# Mutating a nanobody against the toxin RelE

The target is the addiction module toxin RelE from Campylobacterota.

Target sequence: MTFKTTELFDKQAKKLSKKYKNLKNDLKLLIGDFESLHQSSTSIQKNLYKIRLANSNKNKGKSAGYRIYYYVKVEETTYLLTIYDKSDVEIIDEDLLIELIENL

Starting nanobody, numbered sequentially along the chain: QVQLVESGGGLVRPGGSLRLSCAASGSISDIVATGWYRQAPGKQRELVARIFSNGNIDYADSVKGRFTISRDNAKNAVYLQMNSLKPEDTAVYYCNALVLNFKLEDYWGQGTQVTVSS

In silico complex, binder last:
Amino acid sequence: MTFKTTELFDKQAKKLSKKYKNLKNDLKLLIGDFESLHQSSTSIQKNLYKIRLANSNKNKGKSAGYRIYYYVKVEETTYLLTIYDKSDVEIIDEDLLIELIENL
Amino acid sequence: QVQLVESGGGLVRPGGSLRLSCAASGSISDIVATGWYRQAPGKQRELVARIFSNGNIDYADSVKGRFTISRDNAKNAVYLQMNSLKPEDTAVYYCNALVLNFKLEDYWGQGTQVTVSS
Repeated sequence: MTFKTTELFDKQAKKLSKKYKNLKNDLKLLIGDFESLHQSSTSIQKNLYKIRLANSNKNKGKSAGYRIYYYVKVEETTYLLTIYDKSDVEIIDEDLLIELIENL
Repeated sequence: QVQLVESGGGLVRPGGSLRLSCAASGSISDIVATGWYRQAPGKQRELVARIFSNGNIDYADSVKGRFTISRDNAKNAVYLQMNSLKPEDTAVYYCNALVLNFKLEDYWGQGTQVTVSS
């Protein structure tokens, strides 16, 4: 599985890292366990998925942690599109996700 | 910054074996995966084998059962044991490190030629 990020993902992750100091370790868990985590992710539409990742800066589980949208392209490339913590964003704009995919 | 130095390529007959080595240095604490890609002439670079920091391993289907990736954490080194080599394994093999520090970055070695020929 090849992993890539969008410019938006990189910007969001950098911003989150200022608020949540353990973000890097949480993302390392995502990457290392991705095959298992992908099996339980939410399919939004063909090749577009949403995954919940525990925010280890909190005393709570995955439901209160990060949300990551990602796209799986045919040649086994996974593009991390956006990341946010649930406490900061209630609803994601699905038109934004489609635009991100189209610009891959 | 991560530096990768690979070795162990060469010329071998079909059915033979080679062992590739890759030593990592620099800011290695942020590495989340280390592995091997290969590129044959006129083809795109493709994953061969990868070991994640948690120990999980990925193999390309074309090499499963023939190649084995391993890691020596004390030496910060990754090895690719290549058995039952075929002419279609002929390629330049690149060591790769995937680094995660709020941004995913790939670091690459210079490549080592593997040639499998009668």

All structures and binding effects here, however plausible, are predictions rather than measurements.

## 1. Asp30→Phe and Arg50→Tyr

In the starting nanobody, our first template, Asp30 forms a salt bridge with target Lys24, and Arg50 hydrogen-bonds to target Met1's backbone. When both become aromatic, predicted binding declines sharply. No reliable complex emerges. Losing these polar links may be why, though the two effects cannot be separated.

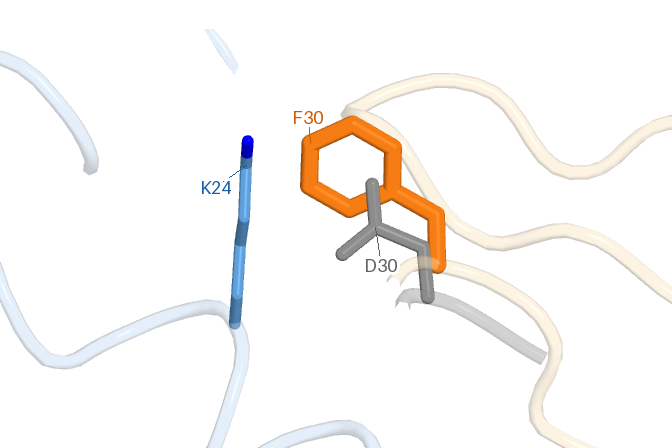
Asp30→Phe beside target Lys24, with the old side chain gray, the new one orange and the target blue. Throughout, dashed lines are the polar contacts of just the one model drawn; the text follows the consensus of the predictions, so the two can differ.

## 2. Phe102→Tyr

Phe102, in the binder's CDR3 loop, rests against target Ser17 and Lys24. If it became tyrosine, predicted binding would be essentially untouched. Tyr102 keeps both neighbors and reaches target Lys14, so the added hydroxyl seems tolerated. The template stays.

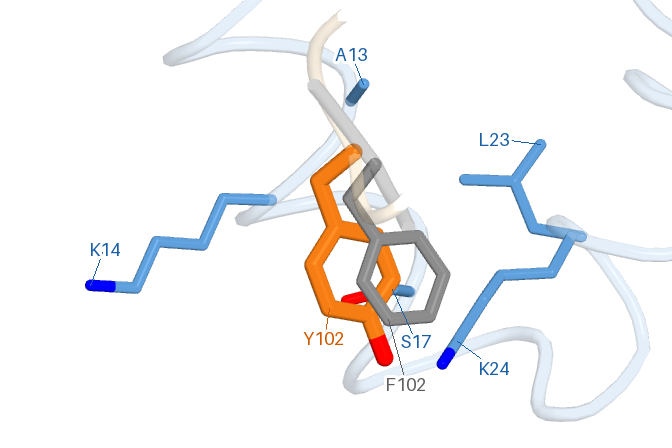
Phe102→Tyr near target Lys14, Ser17 and Lys24.

## 3. Phe52→Trp and Leu98→Phe

Binder Phe52 lies against target Ile31 and Gly32, while Leu98 grazes target Phe3 and Ile31. Here's what enlarging both does: it lowers predicted affinity. The binder's placement becomes uncertain, perhaps because one or both rings lack room.

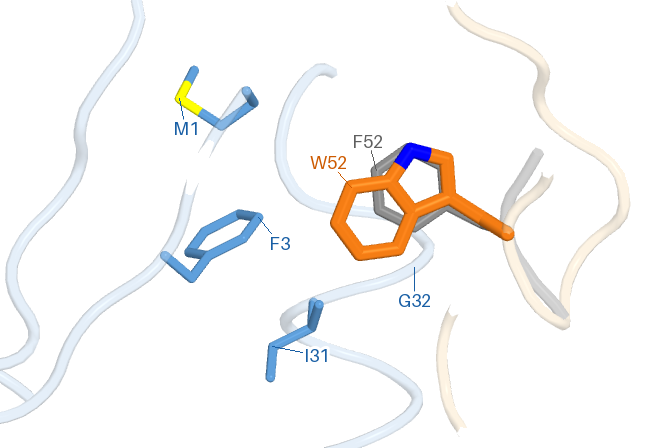
Phe52→Trp near target Met1, Phe3, Ile31 and Gly32.

## 4. Leu98→Val and Phe102→Leu

These mutations shrink binder Leu98, near target Phe3 and Ile31, and remove the ring touching target Ser17 and Lys24. As for this pair, the binder ends up with far worse predicted binding. No dependable contacts remain to inspect, but the smaller side chains may underfill the interface.

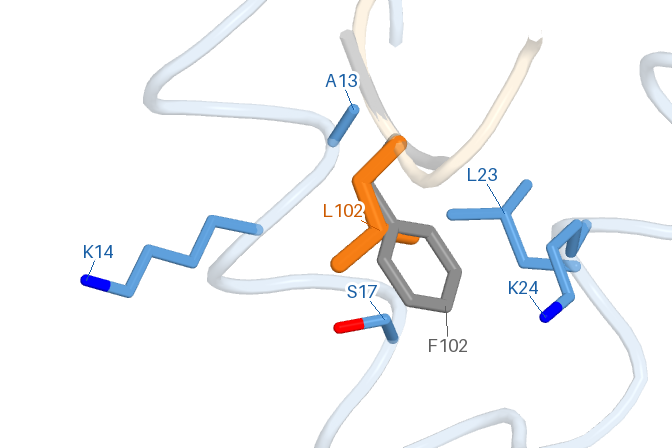
Phe102→Leu near target Lys14, Ser17 and Lys24.

## 5. Ser53→Tyr and Phe102→Tyr

Ser53, in CDR2, has no consistent target partner, while Phe102 meets target Ser17 and Lys24. After both become tyrosine, the binder is predicted to hold on more tightly, and this variant becomes the template.

Tyr53 lies against target Lys28 and Gly32, Tyr102 shifts to target Ala13 and Lys14, and binder Leu104 leaves target Lys4. Aromatic rings suit the hydrocarbon stems of lysines. Since Tyr102 alone is neutral, the gain probably involves Tyr53 or the combination.

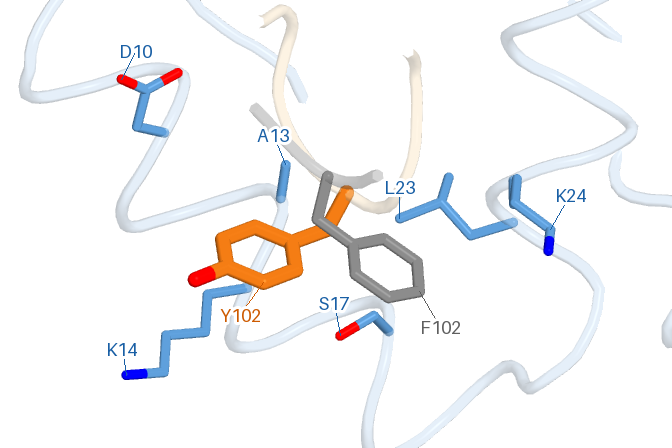
Phe102→Tyr near target Asp10, Ala13, Lys14 and Ser17.

## 6. Leu100→Ser

The binder's Leu100, nestled against Leu27 and Lys28 on a target helix, is changed to serine. What follows for predicted binding is impairment. Ser100 keeps only Lys28, and contacts elsewhere shift. A small polar side chain probably cannot replace the hydrophobic fit against Leu27.

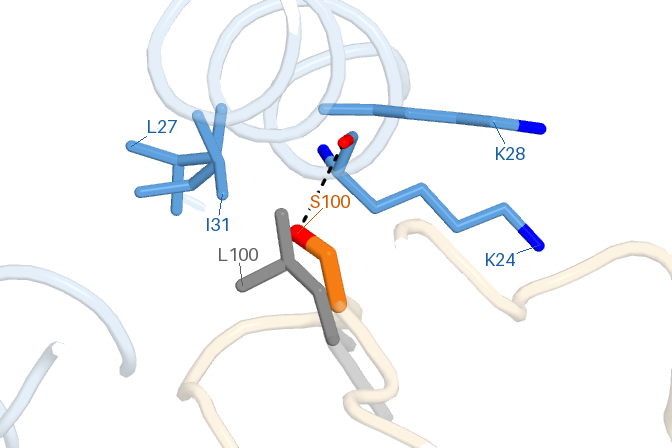
Leu100→Ser near target Lys24, Leu27, Lys28 and Ile31.

## 7. Asn54→His and Tyr102→Phe

Binder Asn54 hydrogen-bonds to target Asp33 and the Gly32 backbone, while Tyr102 touches target Ala13 and Lys14. When both mutations enter the template, modelled binding declines. His54 keeps the Asp33 bond but loses the backbone bond, and Phe102 loses Ala13. Either change could contribute.

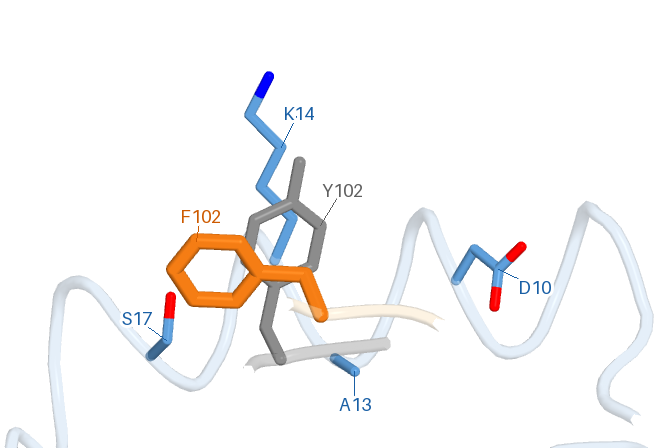
Tyr102→Phe near target Asp10, Ala13, Lys14 and Ser17.

## 8. Asp58→Glu and Tyr102→Phe

Binder Asp58 hydrogen-bonds to target Met1's backbone, near the similarly charged target Glu35, and Tyr102 meets target Ala13 and Lys14. If both mutations were made, predicted binding would be compromised.

Glu58 keeps the hydrogen bond, but Phe102 only brushes target Asp10 and Ala13. This second setback with Phe102 suggests the hydroxyl matters in this template, although neither variant isolates it.

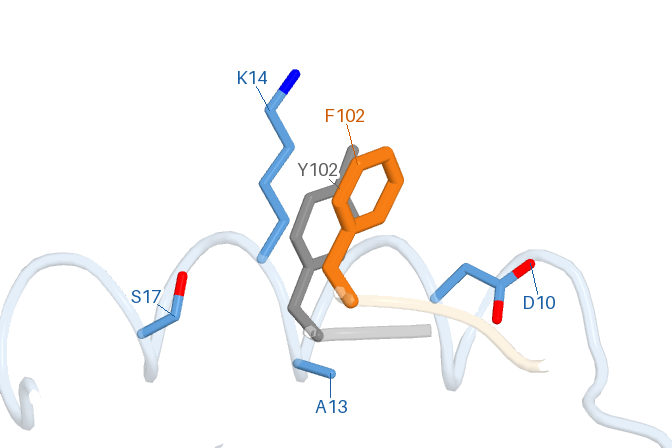
Tyr102→Phe beside target Asp10, Ala13, Lys14 and Ser17.

## 9. Asn54→Leu

Binder Asn54 sits against target Gly32, hydrogen-bonding to its backbone and to neighboring Asp33. Here's what leucine does: it lowers computed affinity. Leu54 still touches Gly32 but makes neither bond. Because the two side chains are similar in size, polarity is probably what counts.

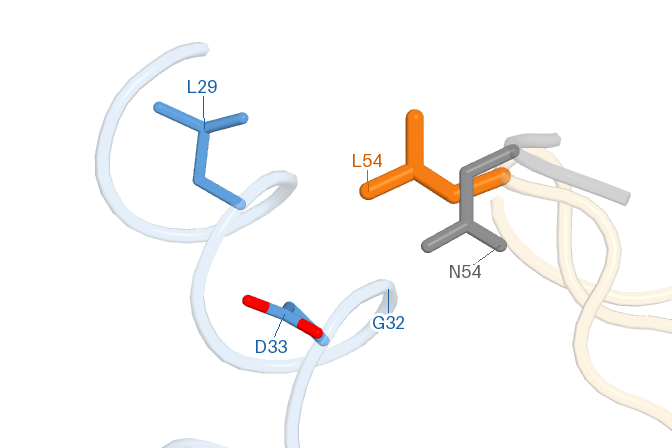
Asn54→Leu near target Leu29, Gly32 and Asp33.

## 10. Asp30→Tyr

Asp30, in CDR1, leans on target Lys24 and pairs with its positive charge. As for tyrosine here, the binder ends up binding far worse in the prediction. It has no trustworthy placement, plausibly because a neutral ring cannot supply the salt bridge.

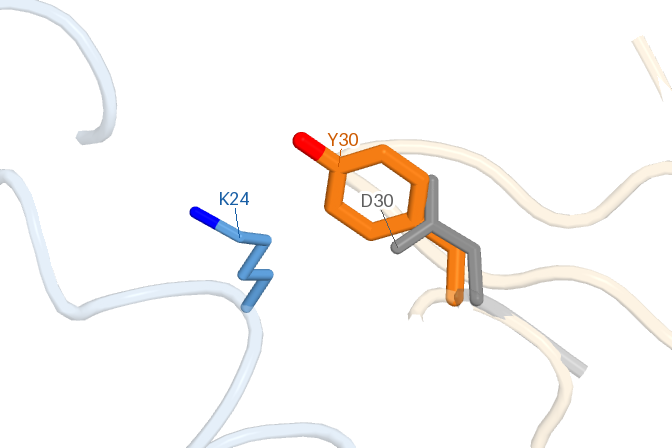
Asp30→Tyr beside target Lys24.

## 11. Leu100→Phe

Binder Leu100 contacts target Leu27 and Lys28. After it becomes phenylalanine, the binder is expected to hold on more loosely than the template does.

Phe100 touches target Lys24 and Leu27. Although new contacts appear elsewhere, binder Asn54 and Asp58 lose their hydrogen bonds to the target backbone, and binder Phe52 leaves target Phe3. The larger ring may nudge the interface out of alignment.

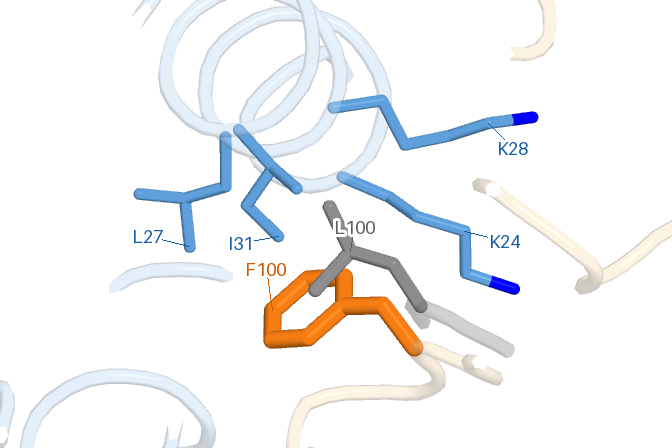
Leu100→Phe near target Lys24, Leu27, Lys28 and Ile31.

## 12. Asp30→Met

The binder's Asp30, the salt-bridge partner of target Lys24, is changed to methionine. What follows for predicted binding is severe impairment, with no credible complex. A flexible neutral chain fails just as the aromatics do, pointing to charge as the missing ingredient.

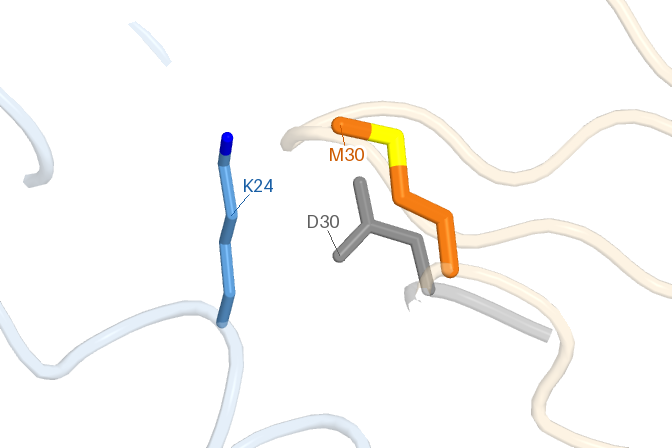
Asp30→Met beside target Lys24.

## 13. Val32→Ala and Leu100→Val

Binder Val32 touches target Lys28, and Leu100 touches target Leu27 and Lys28. When both are trimmed, predicted binding improves, giving a new template.

Val100 keeps both partners, and Ala32 adds target Ile31, though binder Phe52 loses target Phe3. Smaller nonpolar side chains may let the helix settle closer, but neither mutation can take sole credit.

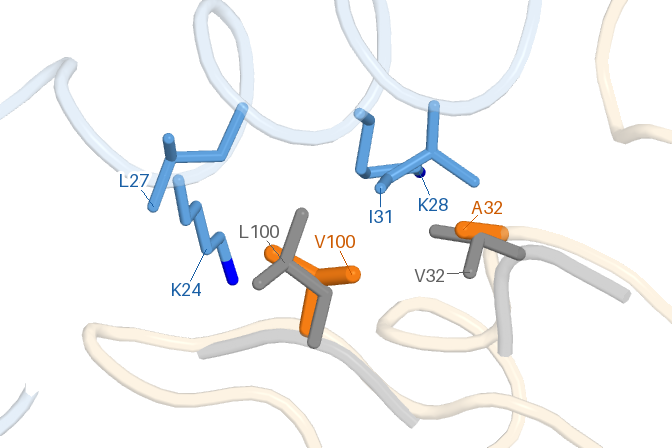
Leu100→Val and Val32→Ala near target Lys24, Leu27, Lys28 and Ile31.

## 14. Leu98→Phe and Tyr102→Ile

Binder Leu98 skims target Phe3 and Ile31, while Tyr102 rests on target Ala13 and Lys14. If both were replaced, predicted binding would be badly compromised. The binder's position becomes unreliable. Crowding at 98 or losing the ring at 102 could be responsible, echoing variants 3 and 4.

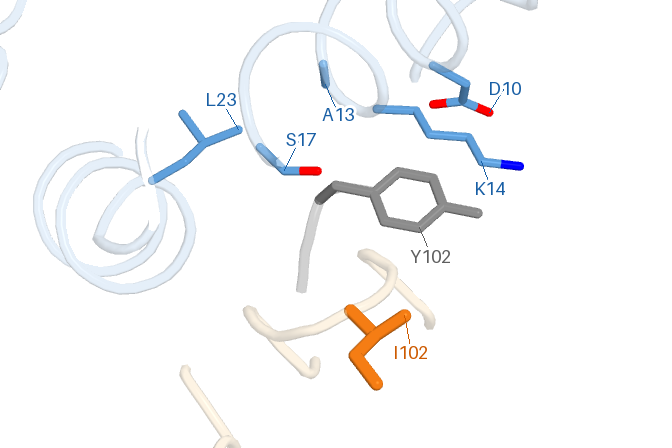
Tyr102→Ile, overlaid on the template's pose, near target Ala13, Lys14 and Ser17.

## 15. Tyr53→Ser and Asn101→Asp

Binder Tyr53 now covers target Lys28 and Leu29, while Asn101 lightly contacts target Lys24 and Leu27. After both mutations, the binder is predicted to hold on about as tightly as the template, which is kept.

Ser53 merely grazes Lys28, and Asp101 remains peripheral. Either Tyr53 is dispensable here, or the new negative charge near Lys24 offsets its loss. The contacts do not settle it.

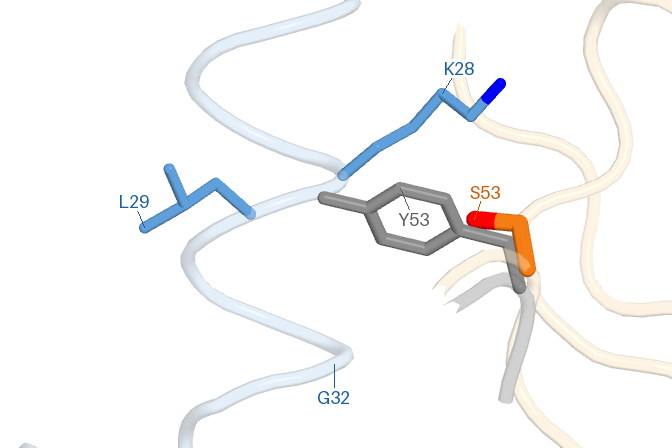
Tyr53→Ser near target Lys28, Leu29 and Gly32.

## 16. Lys103→Pro

Binder Lys103 rests against target Asp10. Here's what proline does: it raises predicted affinity, and this variant becomes the template.

Pro103 keeps that contact, while binder Asp30 and Val100 settle against target Lys24, and binder Leu98 against target Ile31. Proline restricts backbone motion, so it may hold CDR3 in a shape that fits.

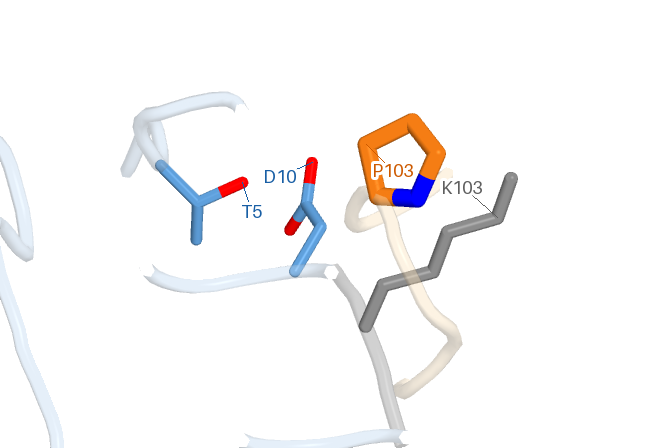
Lys103→Pro near target Thr5 and Asp10.

## 17. Leu104→Phe

Binder Leu104 sits against Phe3 and Thr5 on a target strand. As for phenylalanine here, the binder ends up with far worse predicted binding. No convincing complex forms, suggesting that the space fits leucine but not a broader, rigid ring.

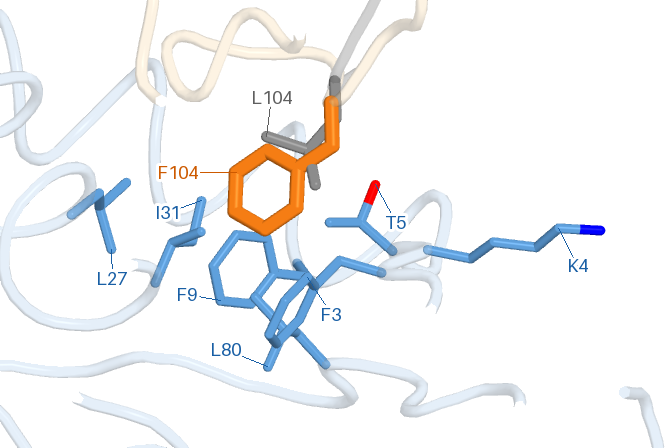
Leu104→Phe, overlaid on the template's pose, near target Phe3, Thr5, Phe9 and Leu27.

## What this target wants

Variant 16 is the best design, with far better predicted binding than the start. It carries Val32→Ala, Ser53→Tyr, Leu100→Val, Phe102→Tyr and Lys103→Pro.

Final sequence: QVQLVESGGGLVRPGGSLRLSCAASGSISDIAATGWYRQAPGKQRELVARIFYNGNIDYADSVKGRFTISRDNAKNAVYLQMNSLKPEDTAVYYCNALVVNYPLEDYWGQGTQVTVSS

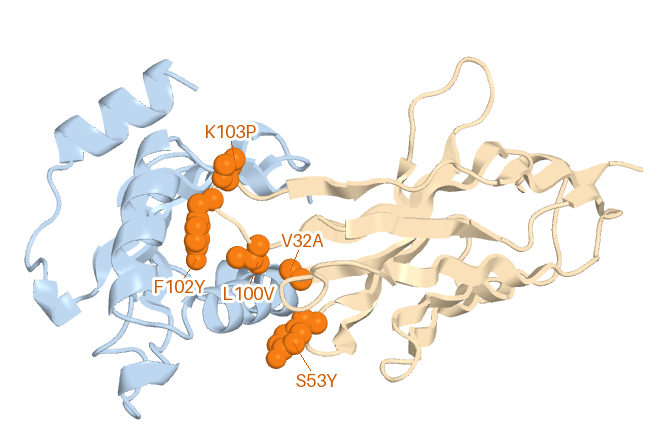
The final complex, with the target pale blue, the binder pale orange and the mutated side chains as orange spheres.

The predictions favor polar anchors around a compact nonpolar center. The clearest anchor is binder Asp30, whose negative charge meets target Lys24. In CDR2, they favor Asn54 hydrogen-bonding to target Asp33, with Phe52 retained over target Ile31 and Gly32. Tyr53 fits alongside, though its own contribution is uncertain.

Against target Leu27, Lys28 and Ile31, the small binder pair Ala32 and Val100 does best. Further along CDR3, the predictions favor tyrosine at 102 against the target's Ala13 and Lys14 helix, proline at 103, and leucine at 104 against the strand.

They disfavor neutral replacements at binder position 30, a nonpolar side chain at 54, serine at 100, and phenylalanine at 100 or 104. Enlarging 52 or 98 and removing the ring at 102 also look risky, although that evidence comes only from paired mutations.